Nanobody mutations against a Vibrio antirestriction protein: questions and answers

The target is an antirestriction protein from Vibrio, shown here as a single chain: MIVPSKDRLDFLPSMCGTKKSNFNLFEANLYRLAENKITGYSGSYWEFCKHETSIGTAYWLYPNLGDVELTQADNWFHEVVKDETAGIALSLMMLNLFIWYWHDKQDSELQRHYQNRYDALREYALTRSDADTIFRFLD
The binder is a nanobody, and its starting sequence is: EVQLVESGGGLVQAGGSLRLFCAASGFTFDDYFMAWLRQAPGKRREWVALISPSGRTLYADSVKDRFTISRDNAKNTVSLQMNSLKPEDTAIYFCARSQLFYFDLWGQGTQVTVSS

Structure prediction before any mutation:
Amino acid sequence: MIVPSKDRLDFLPSMCGTKKSNFNLFEANLYRLAENKITGYSGSYWEFCKHETSIGTAYWLYPNLGDVELTQADNWFHEVVKDETAGIALSLMMLNLFIWYWHDKQDSELQRHYQNRYDALREYALTRSDADTIFRFLD
Amino acid sequence: EVQLVESGGGLVQAGGSLRLFCAASGFTFDDYFMAWLRQAPGKRREWVALISPSGRTLYADSVKDRFTISRDNAKNTVSLQMNSLKPEDTAIYFCARSQLFYFDLWGQGTQVTVSS
């Protein structure tokens, strides 16, 4: 579900923790990842999305670009996909990288926070019709 | 006083190897991810390799299996071993301090030129 305009200010604090430096860091890194994985990416408006799962709220973002060319050479992935498919894949990758980041910083509370966000989004992604595409990119 | 200084660049024939070094000073090196980026003429600066404080690594697709990033926390150095070099690897290579893909300090760069 796309988050309504009135709730957008609360989205990143809910996804990334309430400290401004933390959610700004997540957002900056996500856009850099998009520059790397989406052919020709030069910025866009990003939709904020959430969905309730049995293990918590899944949060993700996607660039409002329509179909995009998404690449991951490690997996021989090079496909045109819908923008939300790319967004979920990149959000999962970034959440996983942030588990790593906070583990290396020895912050077990933030590591656990990002683990919980990753697990919820993964649970949701497995229910989607595009699950195969998402997980082939991440593989 | 906070600085990164790259070295080891030069001219090399395609298929050859080169090792870049970066010396860090003025900050707590062990707390940061370190990275190599490169900028070819007329292109944007792109990240090449990333290494966490604990030594975990991530590589750009174009260099995976050819380049190896490593760090020595006792000496405050990071290095990039570049094997099987191609003309498209020609660029200025920058060492950077990072928070994943967010780079907040980098050096002057070292030129790598790969001739065919």
The structures and binding outcomes below are all computed, not measured, and only experiments could confirm them.

1. Q: Does P53L, in CDR2, help or hurt the binder's binding to the target?
A: It helps, according to the prediction, and L53 is carried into the parent sequence. In the starting binder, P53 lies against the target's D104. L53 keeps that contact, extends it to the target's K105, and adds a hydrogen bond from its own backbone to D104. The binder's F33, in CDR1, now reaches D104 too. A plausible reason is that leucine's longer, flexible side chain covers more of this edge than proline's compact ring.

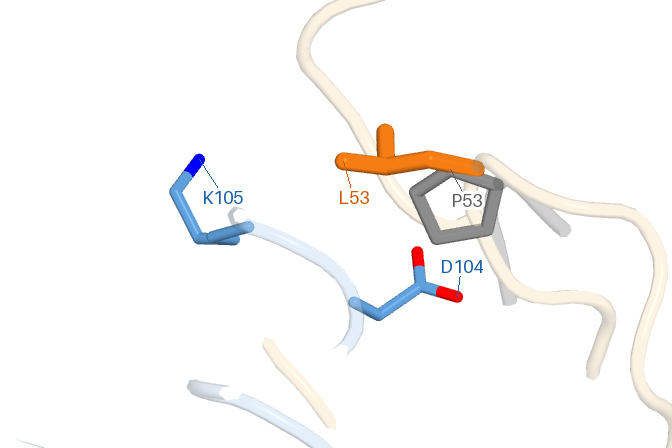
Close-up of P53L beside the target's D104 and K105, with the old side chain in gray, the new one in orange and the target's residues in blue. Dashes in these pictures mark polar contacts in a single prediction; a bond that most other predictions lack is treated as absent in the text.

2. Q: Would R56W/F101L/F103E, one mutation in CDR2 and two in CDR3, disrupt binding to the target?
A: No, predicted binding improves, and all three mutations join the parent sequence. R56 sits against the target's W100; W56 covers both L97 and W100 and hydrogen-bonds to D104. L101 keeps the backbone hydrogen bond to the target's N29 that F101 makes, and touches R32 and L33. F103 has no lasting contact, whereas E103 forms a salt bridge with the target's R32. Some contacts go the other way: the binder's F33 and L58 both leave W100, though L58 settles on L97. The new pairing of opposite charges at E103 may contribute, but the three mutations arrive together and none can be credited alone.

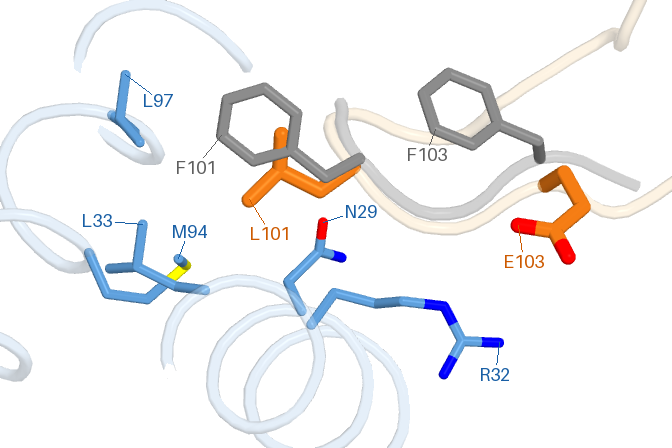
Close-up of F101L and F103E with the target's N29, R32, L33, M94 and L97.

3. Q: I only have budget for variants that improve binding. Does L100Q, in CDR3, qualify?
A: It doesn't; predicted binding falls sharply, and the parent sequence keeps L100. That leucine nestles among the target's N29, L97, F98 and Y101, a largely hydrophobic patch. With Q100 the modelling gives no dependable placement of the binder, so there are no new contacts to interpret. The likely problem is polarity: glutamine brings a polar group to a place where leucine offers only hydrocarbon.

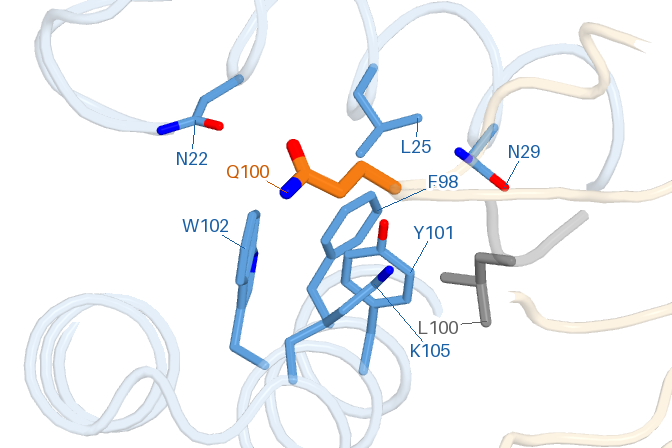
Close-up of L100Q, laid onto the earlier design's pose, with the target's N22, L25, N29, F98, Y101, W102 and K105.

4. Q: Does L100Y, at the same CDR3 position, help or hurt the binder's binding to the target?
A: It hurts, and the predicted loss is large, so L100 stays. The parent leucine touches the target's N29, L97, F98 and Y101. Y100 leaves the model without a trustworthy pose, so its own contacts can't be described. Tyrosine is aromatic, but it is also much larger than leucine and carries a hydroxyl group. Its size is a reasonable suspect in a spot that leucine already fills.

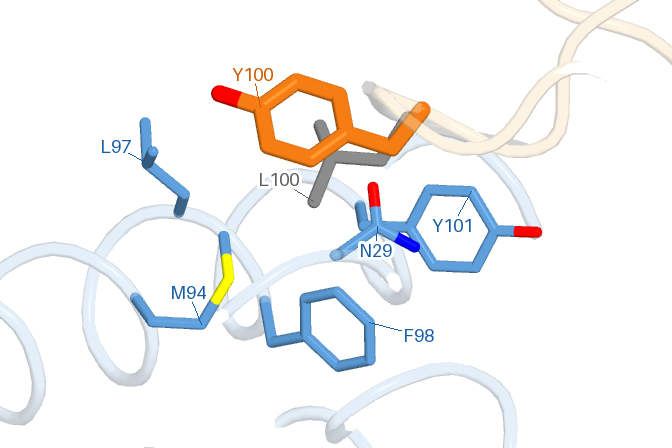
Close-up of L100Y with the target's N29, M94, L97, F98 and Y101.

5. Q: Would S54Y/W56Y/L101M, two mutations in CDR2 and one in CDR3, disrupt binding to the target?
A: Yes, binding is predicted to be badly disrupted, and none of the three is kept. The binder settles in a different pose. S54 hydrogen-bonds to the target's D104 through both backbone and side chain, while Y54 finds no stable partner. W56 gives up L97, W100 and D104, and Y56 lands instead near the target's Y31, R32 and E35, with a hydrogen bond to E35. L101 loses N29, R32 and L33, and M101 has only faint contact elsewhere. Because the whole binder shifts, the contacts can't show which mutation is responsible.

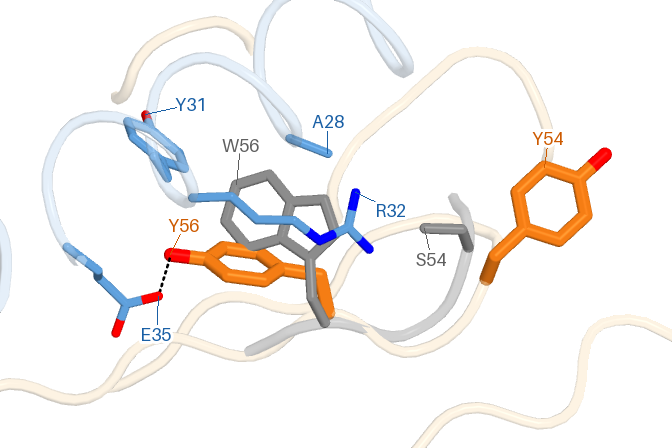
Close-up of W56Y and S54Y, with the old binder laid onto the new pose, and the target's A28, Y31, R32 and E35.

6. Q: I only have budget for variants that improve binding. Does S52K/W56Y/L100F, spanning CDR2 and CDR3, qualify?
A: It doesn't; predicted binding drops heavily, and the parent sequence is unchanged. In the parent, S52 hydrogen-bonds to the target's D104, W56 covers L97 and W100 and also bonds to D104, and L100 sits among N29, L97, F98 and Y101. The triple mutant yields no reliable pose, so the contacts of K52, Y56 and F100 remain unknown. The bulk of phenylalanine at position 100 may be part of the trouble, but the three mutations can't be separated here.

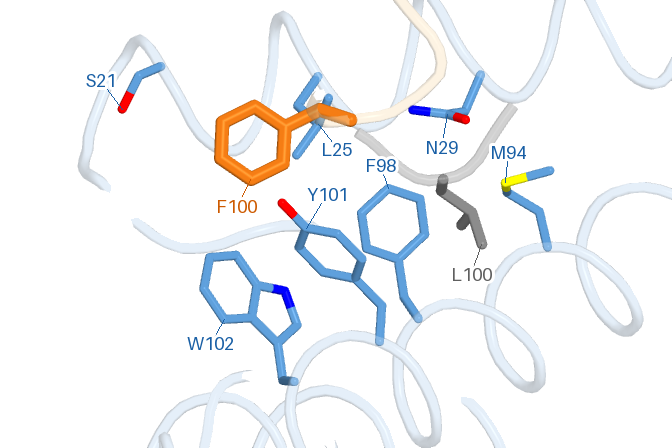
Close-up of L100F, laid onto the earlier design's pose, with the target's S21, L25, N29, M94, F98, Y101 and W102.

7. Q: Does S54E/L100I/Y102D, one mutation in CDR2 and two in CDR3, help or hurt the binder's binding to the target?
A: It hurts, with a large predicted loss, and the parent sequence stands. S54 hydrogen-bonds to the target's D104; E54 still touches D104 but places a second negative charge beside it. The binder's F33 loses its contact with D104, and L53 loses its backbone hydrogen bond there. I100 retains the neighbours of L100, and D102 retains Y102's contact with A28 and backbone hydrogen bond to N29. Charge repulsion at D104 is the clearest candidate, though the other two mutations aren't cleared by this test.

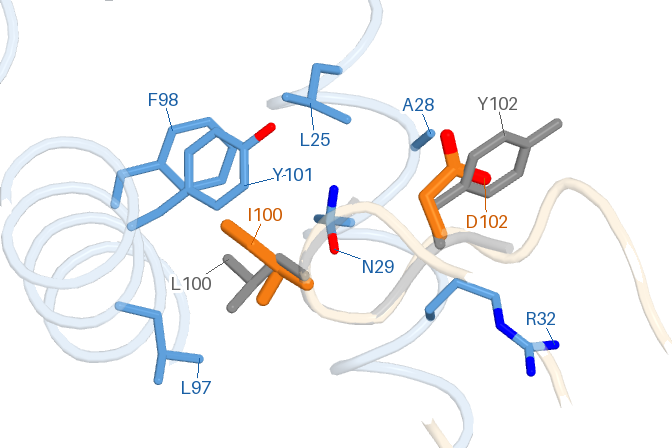
Close-up of L100I and Y102D with the target's L25, A28, N29, R32, L97, F98 and Y101.

8. Q: Would E103L, near the end of CDR3, disrupt binding to the target?
A: Yes, predicted binding weakens, and E103 is retained. The parent glutamate forms a salt bridge with the target's R32. L103 can't form one, and it finds no lasting contact of another kind. The lost charge pairing may contribute, but this single swap doesn't show how much the salt bridge is worth.

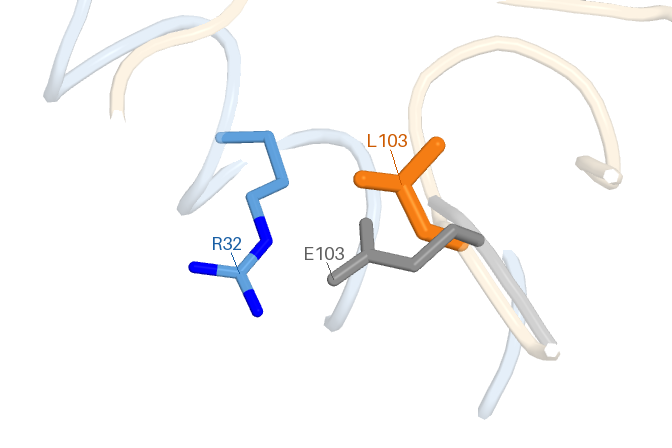
Close-up of E103L with the target's R32.

9. Q: I only have budget for variants that improve binding. Does E103M, another uncharged replacement in CDR3, qualify?
A: It doesn't; predicted binding is essentially flat, and E103 stays in the parent sequence. M103 gives up the salt bridge with the target's R32 and gains no stable contact in return, just as L103 does in round 8. The contacts therefore don't explain why methionine is tolerated better than leucine. They do suggest that the salt bridge isn't indispensable in the model.

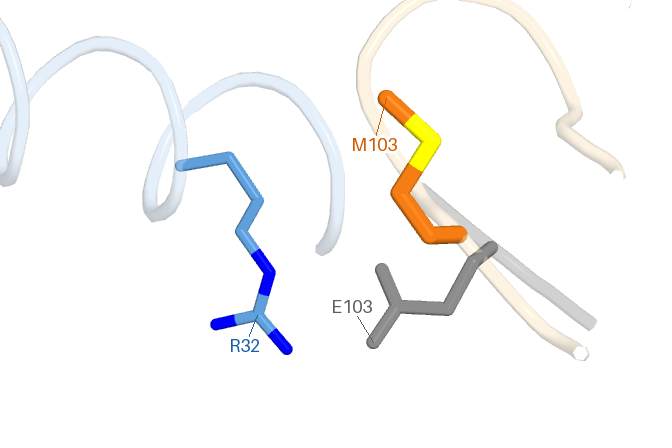
Close-up of E103M with the target's R32.

10. Q: Does L53M, in CDR2, help or hurt the binder's binding to the target?
A: Neither, as far as the prediction can tell, and the parent sequence keeps L53. M53 preserves everything L53 does: it touches the target's D104 and K105 and makes the backbone hydrogen bond to D104. Elsewhere, the binder's R44 gains a hydrogen bond to the backbone of the target's Y41, without a visible benefit. Leucine and methionine are both flexible and hydrophobic, which probably makes them interchangeable here.

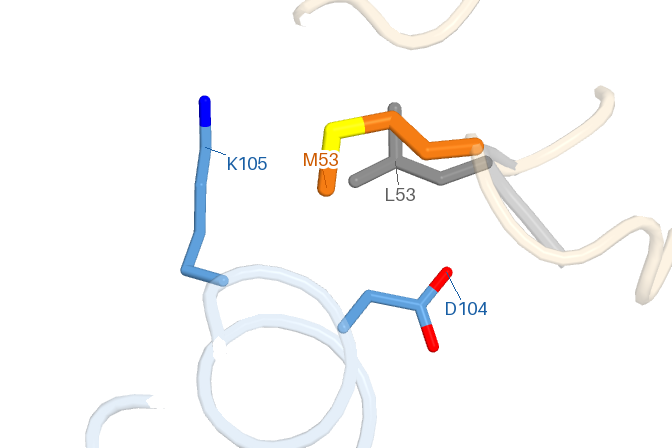
Close-up of L53M with the target's D104 and K105.

11. Q: Would S54K/Y102F, one mutation in CDR2 and one in CDR3, disrupt binding to the target?
A: No, it is predicted to enhance binding, and both mutations enter the parent sequence. S54 gives up its hydrogen bonds to the target's D104, and K54 lies against that residue instead. F102 keeps Y102's contact with A28 and backbone hydrogen bond to N29, and adds contact with R32. The binder's L100 also reaches M94, while L53 loses its backbone hydrogen bond to D104. Lysine's positive charge suits a negatively charged neighbour, which may help, but the two mutations are not tested apart.

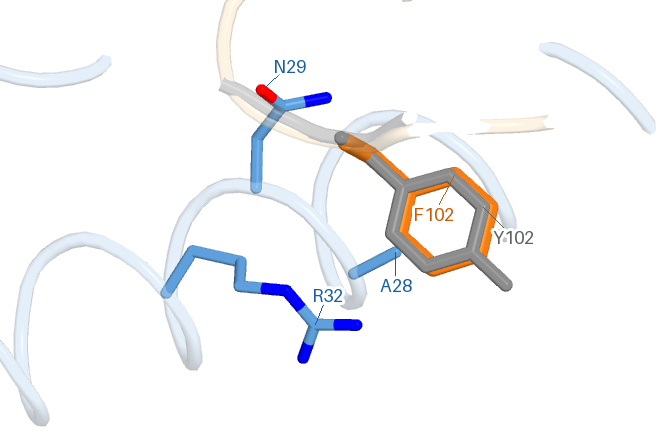
Close-up of Y102F with the target's A28, N29 and R32.

12. Q: I only have budget for variants that improve binding. Does Y32L/K54A, pairing CDR1 with CDR2, qualify?
A: It doesn't; predicted binding falls a long way, and Y32 and K54 remain. Neither Y32 nor L32 has a stable contact with the target. K54 lies against the target's D104, whereas A54 has only a backbone hydrogen bond to it. The binder's L100 also loses M94, and F102 loses R32. Removing the positive charge beside D104 could account for part of the drop, but Y32L might matter indirectly.

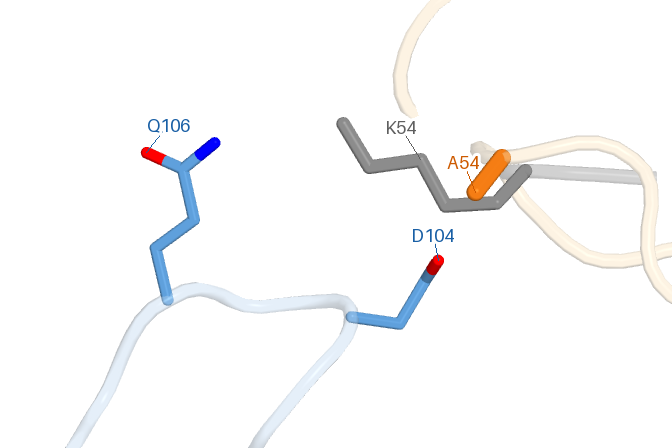
Close-up of K54A with the target's D104 and Q106.

13. Q: Does S52R/F102L, one mutation in CDR2 and one in CDR3, help or hurt the binder's binding to the target?
A: It hurts, and by a wide margin in the prediction, so S52 and F102 stay. R52 replaces serine's hydrogen bond to the target's D104 with a salt bridge and also touches W100. Yet the binder's W56 loses both W100 and its hydrogen bond to D104, and F33 loses D104. L102 touches A28, N29 and R32 but lacks F102's backbone hydrogen bond to N29. One reading is that the bulky arginine crowds out neighbours that were already placed well, though F102L is not ruled out.

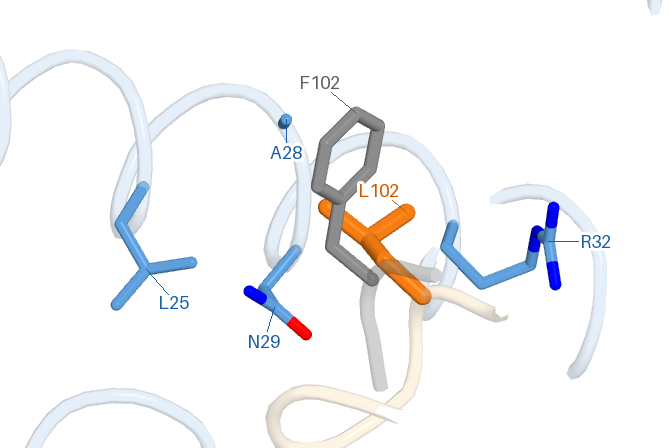
Close-up of F102L with the target's L25, A28, N29 and R32.

14. Q: Would L53P/K54D/L58I, all in CDR2, disrupt binding to the target?
A: Yes, a severe loss is predicted, and all three mutations are dropped. In the parent, L53 and K54 both lie against the target's D104, and L58 touches L97. The mutant has no dependable pose, so nothing can be said about its new contacts. K54D would swap a favourable charge for an unfavourable one near D104, a likely handicap, but the share of each mutation is unknown.

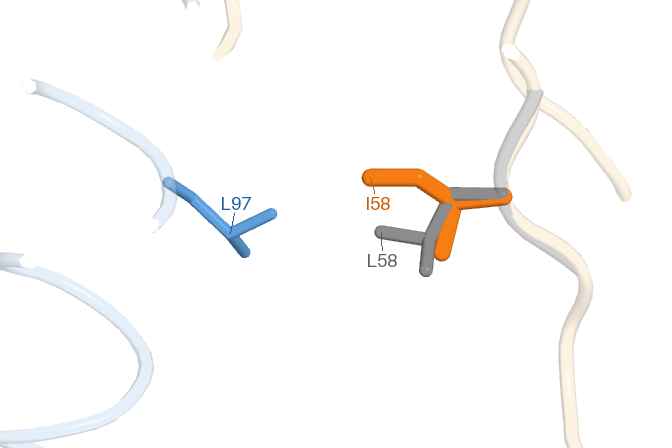
Close-up of L58I, laid onto the earlier design's pose, with the target's L97.

15. Q: I only have budget for variants that improve binding. Does D31E/L58R/L101F, with one mutation in each CDR, qualify?
A: It doesn't; predicted binding goes down steeply, and the parent sequence is unchanged. E31 keeps D31's backbone hydrogen bond to the target's K105. L58 rests on the target's L97, but R58 only grazes it. F101 moves onto L97 and adds a backbone hydrogen bond to R32, while giving up L101's contact with L33. The binder's L100 loses M94, and F102 loses R32. Placing a charged arginine beside hydrophobic L97 is a plausible weakness, not an isolated cause.

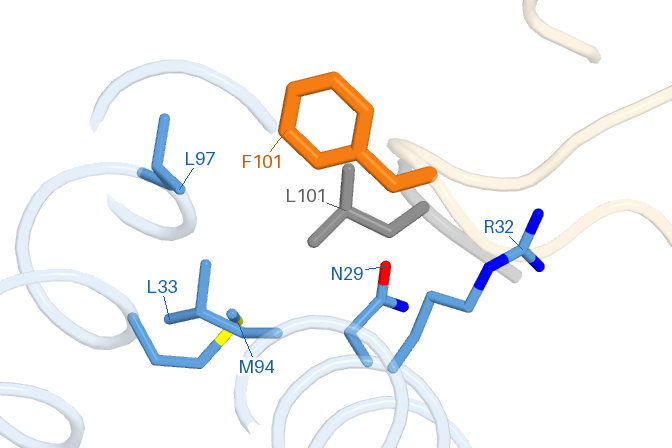
Close-up of L101F with the target's N29, R32, L33, M94 and L97.

16. Q: Does L100Q, tried again in CDR3 on the newer parent sequence, help or hurt the binder's binding to the target?
A: It hurts, again with a large predicted loss, and L100 remains. The leucine now touches the target's N29, M94, L97, F98 and Y101. As in round 3, Q100 leaves no reliable pose to examine. The same inference holds: a polar side chain is poorly matched to this mostly hydrophobic patch, and the improvements made elsewhere don't compensate.

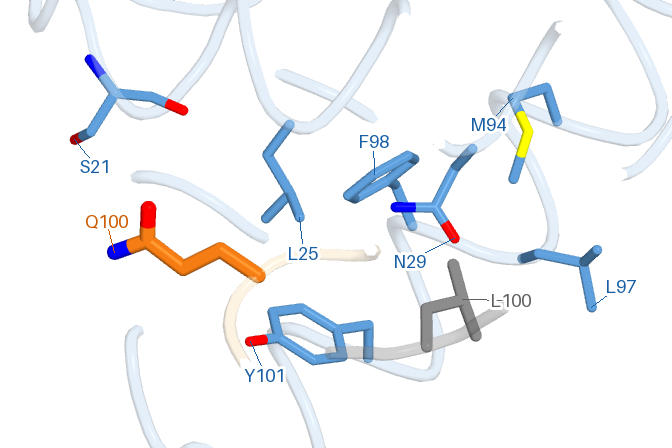
Close-up of L100Q, laid onto the earlier design's pose, with the target's S21, L25, N29, M94, L97, F98 and Y101.

17. Q: Would F33S/K54R, one mutation in CDR1 and one in CDR2, disrupt binding to the target?
A: Yes, binding is predicted to weaken, and F33 and K54 are kept. F33 touches the target's Y101 and D104, but the small S33 has no stable contact. R54 keeps both the positive charge and the contact with D104 that K54 provides. The binder's L100 also loses M94. The missing aromatic bulk at position 33 is the likelier cause, although the pair was never split.

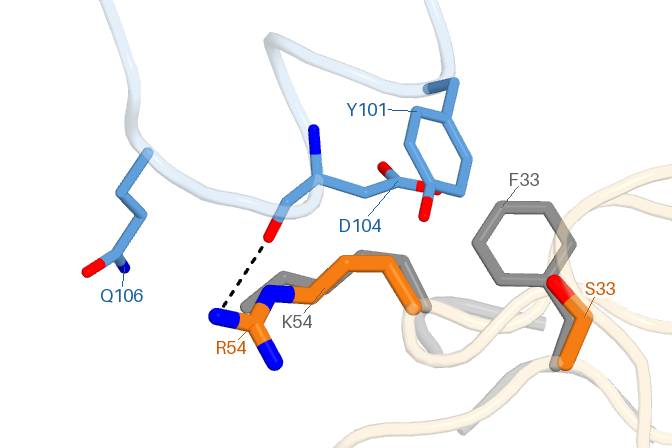
Close-up of K54R and F33S with the target's Y101, D104 and Q106.

18. Q: I only have budget for variants that improve binding. Does F102I, in CDR3, qualify?
A: It qualifies; predicted binding goes up, and I102 enters the parent sequence. F102 touches the target's A28 and R32 and has a backbone hydrogen bond to N29. I102 gives up that bond but touches A28, N29 and R32, while the binder's L101 gains a backbone hydrogen bond to R32. L100 loses M94. A smaller hydrophobic side chain may fit better here, but L102 made the same contacts in round 13's failing pair, so contacts alone don't settle the matter.

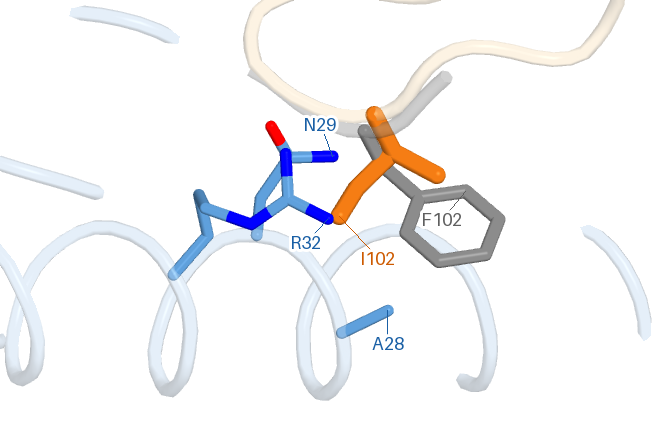
Close-up of F102I with the target's A28, N29 and R32.

The best design overall is the one from round 18, with predicted binding far stronger than the starting sequence's: EVQLVESGGGLVQAGGSLRLFCAASGFTFDDYFMAWLRQAPGKRREWVALISLKGWTLYADSVKDRFTISRDNAKNTVSLQMNSLKPEDTAIYFCARSQLLIEDLWGQGTQVTVSS

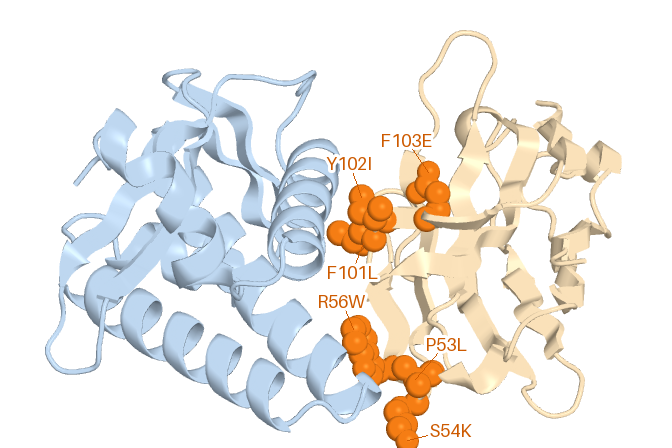
The whole final complex, with the target in pale blue, the binder in pale orange, and the side chains that differ from the start as orange spheres.

What does this target want from a binder? The predictions favor a hydrophobic CDR3 centred on L100, which sits among the target's N29, L97, F98 and Y101. Glutamine and tyrosine each fail there alone, and phenylalanine and isoleucine appear only in failing combinations, so leucine is the choice to keep. Beside it, L101 belongs to the best design, while methionine and phenylalanine there occur only in losing groups. Position 102 favors isoleucine over phenylalanine in a direct comparison.

The other main anchor is the target's negatively charged D104. Position 53 suits leucine or methionine, and leucine does better than proline. Position 54 appears to suit lysine, and acidic residues there are best avoided, though every test of that position included other mutations. The same caution applies to keeping S52, F33 and W56: larger, charged residues at 52, serine at 33 and tyrosine at 56 all belong to losing combinations. L58, against the target's L97, also looks worth keeping.

At position 103, glutamate can pair with the target's R32, but methionine does about as well and leucine does worse, so the charge looks useful rather than essential. In the framework, D61 and K64 form salt bridges with the target's K37 and D74 in the final model; neither was mutated, so their value remains untested.